User: The target is an acylphosphatase from Sordariomycetes: MAIKRVYFLAHGGAVQGVGFRYFTRKQAVQHEITGWVRNTPNNKVEGEAQGEEAALSVFLKDVDKGPRGAHVARLDKEDRDVVDGEAGFEIRH

The starting design is an 88-residue minibinder: SEEEAQRFLEMVRQTIIEAARKGQDIIEALRKLFEENGLEFSSELEQAIKNFIEDGGIDLHDAESVLKNLDDFIDFLDDVIDDFGIFQ

In silico complex, binder last:
């Protein structure tokens, strides 16, 4: 089982003001994904997610779907190097 | 400021606890708390709260259901209050 890390960028529609970062952290905890998520100044949501490849795939599908009230027009993804010893999933402000 | 936001969130927590225990309308209790503190309780914020409650399967008429989900509710509110710039 391979551990992977992915940078993601969620483009609205509507991705701020809908509890997106809270939703993202809840999904990360559920799937044992570590990393972080934050709002960007240009009304998008970005982060990095790390975990087992299959779980990470499910997590990214959840992010692409978003919480109720969100509209994710596009989810960009980019591979990143694994961070050793990372614990938890942080909301950054 | 973050300090202002955290003080307000503690007030929110106590307001939810009290309203749940007394069988009061939690959304209306929150609206009044925001108004009493000079803060906007927009329809967009209210809808986000309603969506959270529905998605979480939280029964607002059951104090135990509300209190069981209180930490998650506060975490959600922390996120959306920041999004709406209430304590810039």
């Amino acid at each position: 089982m391979a551990i992977k890390r992915v940078y993601f960028l969620a483009h609205g529609g509507a991705v701020q003001g809908v509890g997106f970062r809270y939703f993202t952290r809840k999904q990360a905890v559920q799937h044992e994904i570590t990393g972080w998520v934050r709002n960007t100044p240009n009304n998008k949501v970005e982060g990095e997610a790390q975990g087992e490849e299959a779980a990470l795939s499910v997590f990214l599908k959840d992010v692409d779907k978003g919480p109720r009230g969100a509209h994710v027009a596009r989810l960009d993804k980019e591979d990143r190097d694994v961070v050793d010893g990372e614990a938890g999933f942080e909301i950054r402000h | 400021s973050e300090e202002e936001a955290q003080r307000f969130l503690e007030m929110v927590r106590q307001t939810i606890i009290e309203a749940a225990r007394k069988g009061q309308d939690i959304i209306e209790a929150l609206r009044k708390l925001f108004e009493e503190n000079g803060l906007e309780f927009s329809s967009e914020l209210e809808q986000a709260i309603k969506n959270f409650i529905e998605d979480g399967g939280i029964d607002l008429h059951d104090a135990e259901s509300v209190l069981k989900n209180l930490d998650d509710f506060i975490d959600f509110l922390d996120d959306v209050i920041d999004d709406f710039g209430i304590f810039q």

Where do they meet?

Reply: All structures here, and the effect of each substitution, are computed rather than measured. The target offers a loop around Gly17 and Gly19, a helix bearing Arg21, Tyr22, Arg25 and Lys26, and nearby Asn39, Arg68 and His93, so the site is rich in positive charge. Binder helix 3 meets target Arg68 and Tyr22, while binder helix 4 lies along the target's helix and glycine-rich loop.

User: Taking the start as the working design, what does Phe76→Asn do?

Reply: It is predicted to impair binding. In helix 4, Phe76 rests against target Gly19 and Tyr22, whereas asparagine only grazes Tyr22. The binder shifts and its helix 3 contacts rearrange, which suggests that the ring helps seat it.

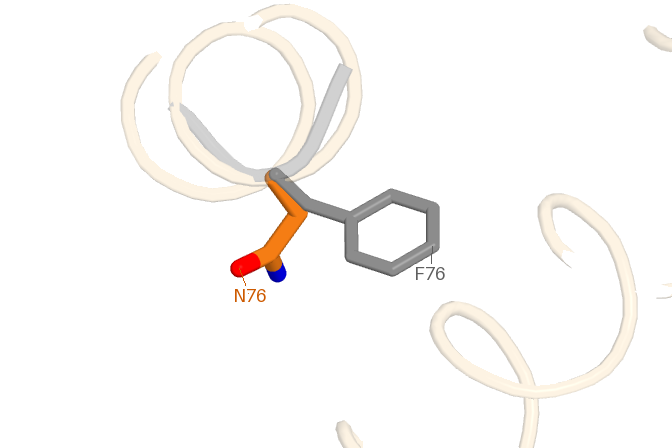
Phe76→Asn, with the old binder laid onto the new pose, the old side chain gray and the new orange; target residues, blue in the close-ups, are too distant to appear here. Only one of the repeated predictions is pictured each time, with dashes for its possible hydrogen bonds; only those that persist from model to model count as bonds in the text.

User: And Asp79→His?

Reply: This is far inferior by the score. Asp79, in helix 4, nestles against target Gly19, Arg21 and Tyr22 and forms a salt bridge with Arg21. Histidine is bulkier and lacks the negative charge, either of which may matter, but the variant cannot be placed reliably.

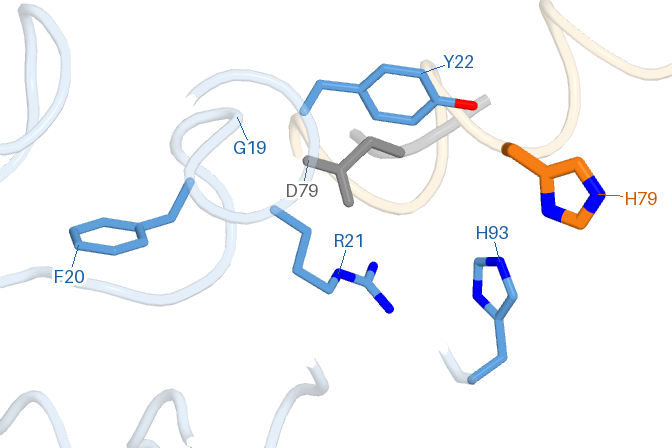
Asp79→His beside target Gly19, Phe20, Arg21, Tyr22 and His93.

User: What about Asp82→Leu?

Reply: It underperforms badly in silico. Asp82, a turn further along helix 4, pairs with target Arg21 and hydrogen-bonds to target His93. A leucine side chain can do neither, a likely cause, though no dependable pose emerges.

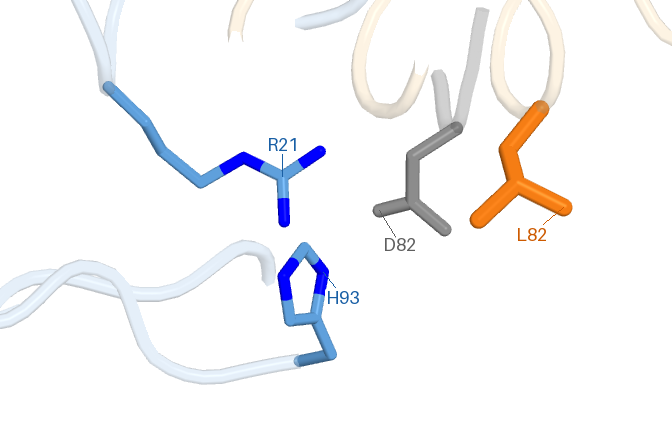
Asp82→Leu with target Arg21 and His93.

User: How does Asp79→Ser fare?

Reply: It is predicted to be harmful. Serine is small and polar but cannot replace the salt bridge to target Arg21. That explanation rests on chemistry, since the variant's placement is uncertain.

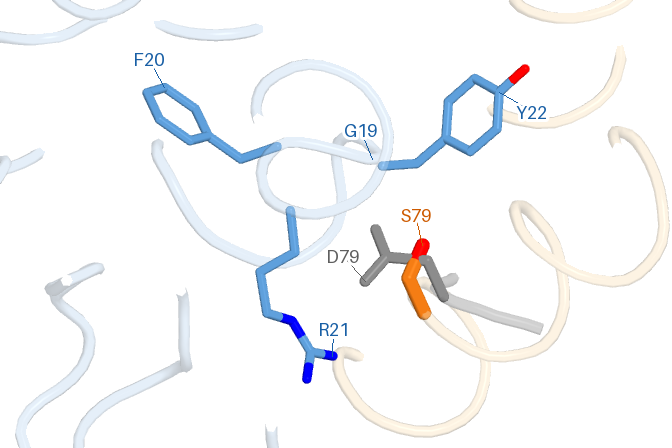
Asp79→Ser near target Gly19, Phe20, Arg21 and Tyr22.

User: What happens with Asp75→Met?

Reply: This step is predicted to improve binding, and Met75 joins the working design. The helix 4 aspartate touches target Tyr22 and forms a salt bridge with target Arg25; methionine lies against both. Binder Asp72 also gains contact with Tyr22, and binder Asp79 adds hydrogen bonds to the target backbone at Phe20 and Arg21. A flexible nonpolar chain may suit the tyrosine ring better than a charge does.

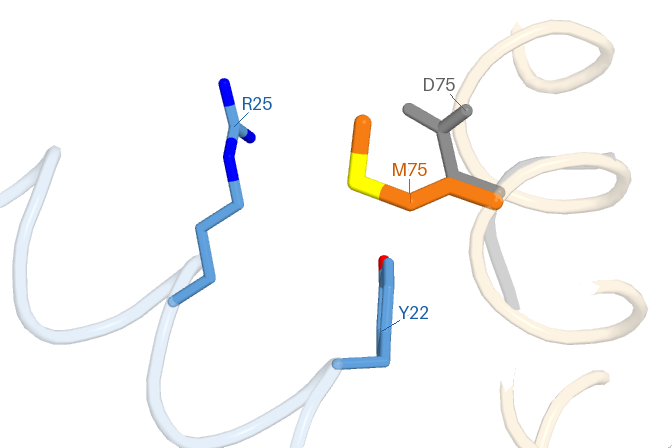
Asp75→Met with target Tyr22 and Arg25.

User: And Glu54→Leu?

Reply: It outperforms the working design in silico and is kept. On helix 3, a salt bridge to target Arg68 gives way to packing, plausibly against the arginine's hydrocarbon stretch, and binder Asp55 gains a hydrogen bond to that arginine's backbone. Together these seem to outweigh losing Asp79's added hydrogen bonds and the contact of Met75 with target Arg25.

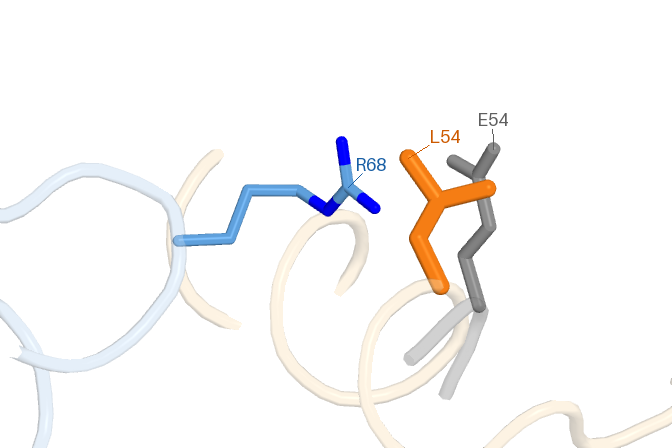
Glu54→Leu with target Arg68.

User: What does Ala48→Gly do?

Reply: The variant is inferior by the score. Ala48 only brushes target Gly17, and glycine makes no lasting contact, so the interface explains little. Glycine's flexibility may destabilize helix 3.

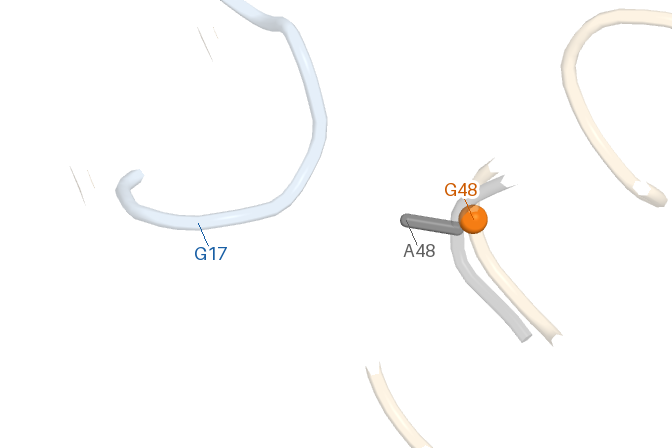
Ala48→Gly near target Gly17.

User: How about Asp55→Tyr?

Reply: It is predicted to impair binding severely. From helix 3, Asp55 holds target Arg68 through packing, a salt bridge and a hydrogen bond to its backbone. A large neutral ring probably cannot reproduce that grip, although the variant has no trustworthy pose to inspect.

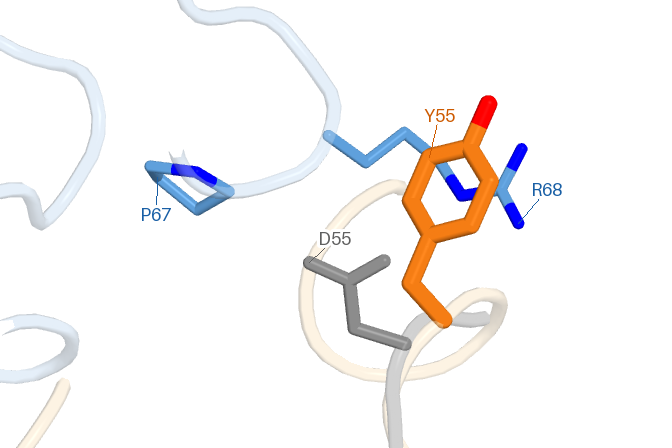
Asp55→Tyr, laid onto the earlier design's pose, with target Pro67 and Arg68.

User: What if Phe76→Trp and Asp83→Trp come together?

Reply: The pair is far inferior by the score. Trp76 keeps contact with target Tyr22 but not Gly19. Asp83, in helix 4, hydrogen-bonds to target Asn39 and the Gly17 backbone and pairs with Arg21, whereas Trp83 finds no stable partner. Binder Leu54 and Asp55 also lose contacts with target Arg68. Either substitution, or both, could be responsible.

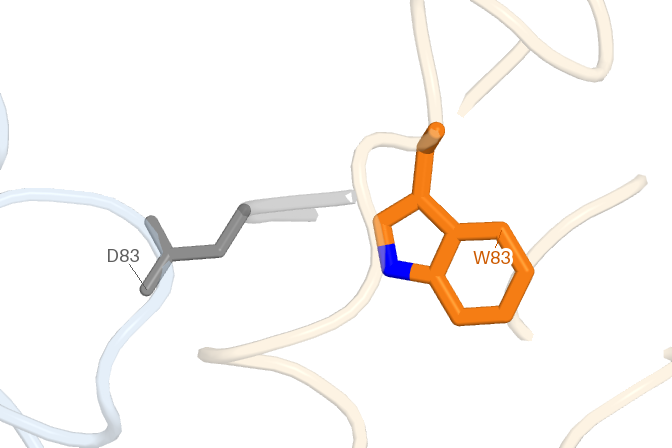
Asp83→Trp, with the old binder laid onto the new pose and no target residue close enough to draw.

User: What does Asp79→Ser do now that Met75 and Leu54 are present?

Reply: Here it underperforms by a wide margin in silico. Ser79 retains a backbone hydrogen bond with target Arg21 but loses the salt bridge, the close packing and a hydrogen bond to the backbone of target Tyr22. A short, neutral side chain seems unable to fill this role.

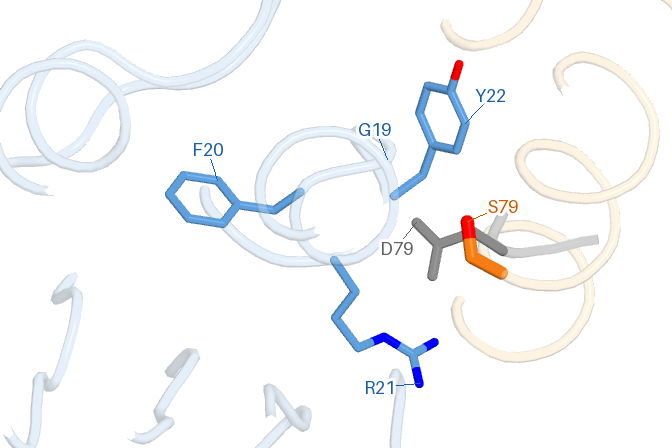
Asp79→Ser in this background, with target Gly19, Phe20, Arg21 and Tyr22.

User: And Phe76→Asp?

Reply: It is predicted to be very harmful. Aspartate loses target Gly19 and scarcely reaches Tyr22. The binder moves, and its Asn51, Leu54 and Asp55 lose contacts with target Arg68. As with asparagine, the missing ring is the likely cause, and a negative charge does not compensate even at this positive site.

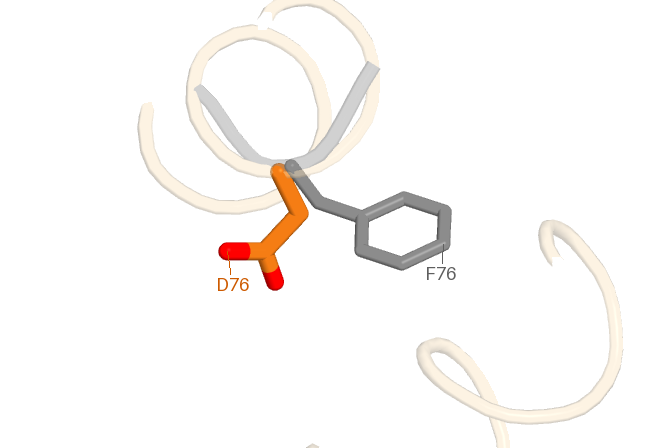
Phe76→Asp, with the old binder laid onto the new pose and no target residue near enough to show.

User: How does Asn51→Gln fare?

Reply: By the score, it is far inferior. Both amides lie against target Arg68 from helix 3, but with glutamine, binder Leu54 and Asp55 lose contacts with that arginine. The extra methylene may disturb their shared fit, despite some added contacts along helix 4.

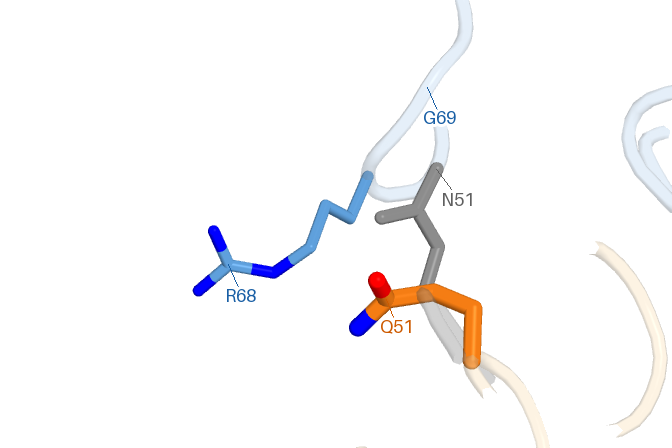
Asn51→Gln with target Arg68 and Gly69.

User: What about Asp82→Thr?

Reply: This step is predicted to impair binding greatly. The salt bridge to target Arg21 disappears, and threonine only skims that residue and target His93. Taken with the leucine result, this points to a need for the carboxylate.

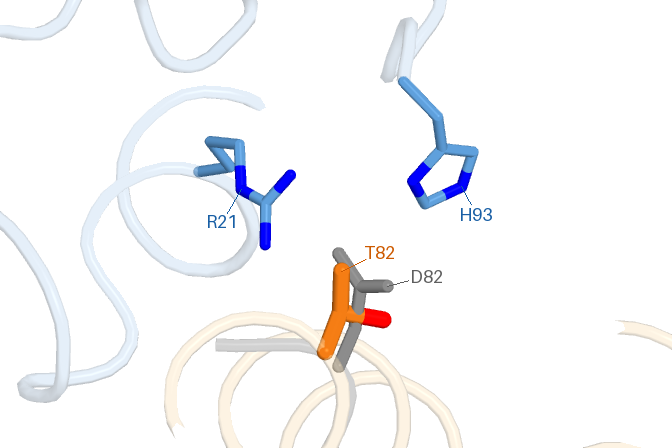
Asp82→Thr beside target Arg21 and His93.

User: And Asp79→Ala?

Reply: It underperforms in silico. Like serine, alanine keeps only the backbone hydrogen bond with target Arg21. Every replacement tried here removes the charge, the probable common cause, though the contacts do not explain why alanine costs less than serine in this background.

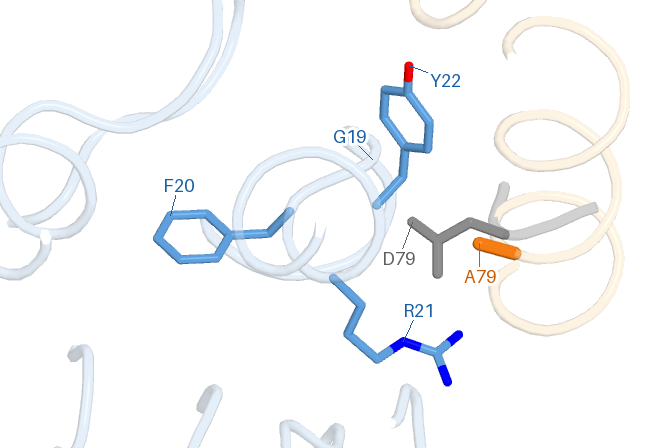
Asp79→Ala with target Gly19, Phe20, Arg21 and Tyr22.

User: What do Glu44→Gln and Ile86→Phe do together?

Reply: The pair is superior by the score, and both enter the working design. Glu44, in helix 3, has no persistent target contact, and Gln44 only brushes target Gln16 and Gly17. Binder loop position 86 makes no steady contact before or after. The contacts do not explain the gain, and neither substitution can be credited alone.

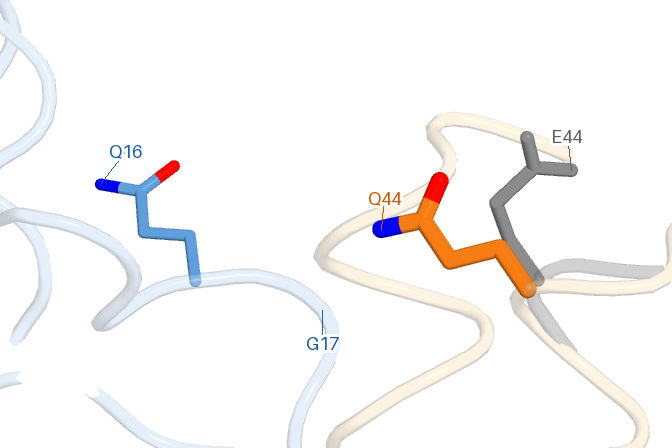
Glu44→Gln near target Gln16 and Gly17.

User: How about Asp55→Glu with Asp83→Glu?

Reply: Together they are predicted to be very harmful. Glu55 still touches target Arg68, bonds to its backbone and now reaches target Pro67, but the salt bridge is gone. Glu83 keeps the hydrogen bonds to target Gly17 and Asn39, yet loses the Arg21 salt bridge and the packing against Gln16 and Gly17. Charge is unchanged, so length probably matters at one or both positions.

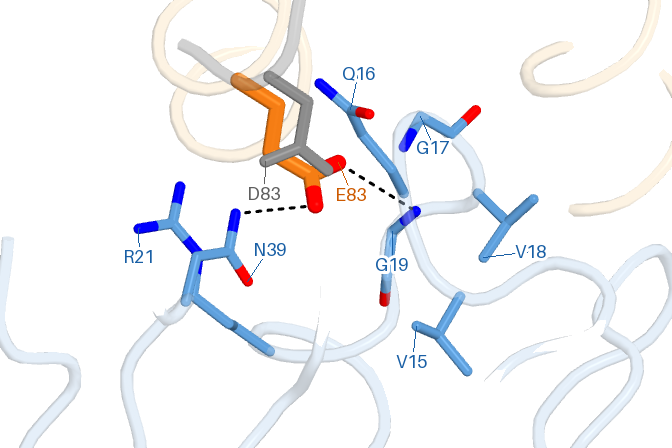
Asp83→Glu with target residues including Gln16, Gly17, Arg21 and Asn39.

User: What does Asp55→Tyr do in the present working design?

Reply: It again underperforms heavily in silico. Tyrosine touches and hydrogen-bonds to target Arg68, but the salt bridge and the bond to its backbone vanish, and binder Leu54 loses its hold there. Contact alone apparently cannot replace the compact acid.

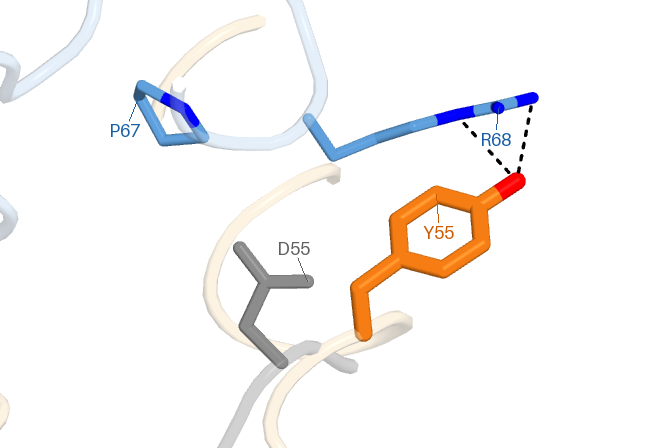
Asp55→Tyr beside target Pro67 and Arg68.

User: And Gly56→Glu with Ala63→Pro?

Reply: They are predicted to be harmless but bring no clear benefit, so the working design is unchanged. Glu56, in helix 3, forms a salt bridge with target Lys26 where glycine has no lasting contact. Position 63, in helix 4, has no steady partner either way. The bridge may add little, or the two effects may cancel.

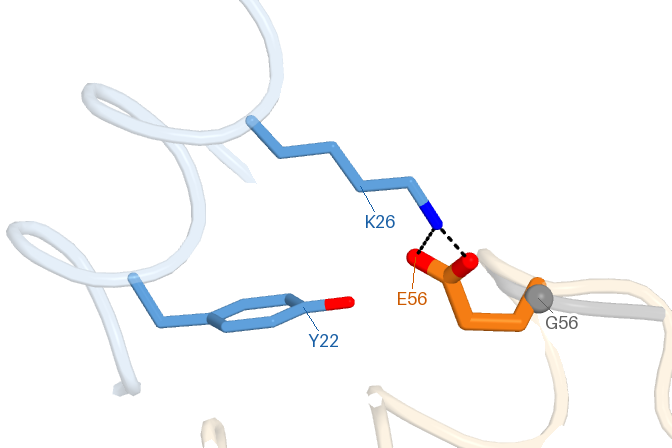
Gly56→Glu with target Tyr22 and Lys26.

User: Which design is best overall?

Reply: The one carrying Glu44→Gln, Glu54→Leu, Asp75→Met and Ile86→Phe is far superior to the start by the score, and its interface is predicted with confidence. Its sequence is: SEEEAQRFLEMVRQTIIEAARKGQDIIEALRKLFEENGLEFSSQLEQAIKNFILDGGIDLHDAESVLKNLDDFIMFLDDVIDDFGFFQ

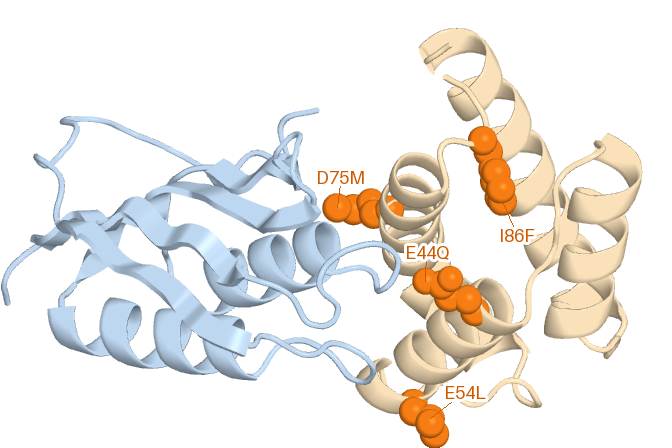
The whole final complex, with the target pale blue, the binder pale orange and side chains that differ from the start as orange spheres.

User: What does this target want from a binder?

Reply: The predictions favor short acids around the target's arginines: binder Asp79, Asp82 and Asp83 at Arg21, and binder Asp55 at Arg68, although Asp83 is only varied in pairs. They also favor nonpolar packing, with binder Phe76 over target Gly19 and Tyr22, Met75 against that tyrosine, and Leu54 beside the compact Asn51 at target Arg68. Binder Phe52, Asp72 and Phe84 make contacts too, but go untested.

The predictions disfavor neutral residues at binder positions 55, 79 and 82, lengthening Asp55 and Asp83 together, a longer amide at 51, small polar residues at 76 and glycine at 48. Nor does this positive site call for acids everywhere: at 54 and 75, nonpolar side chains are predicted to serve better than salt bridges.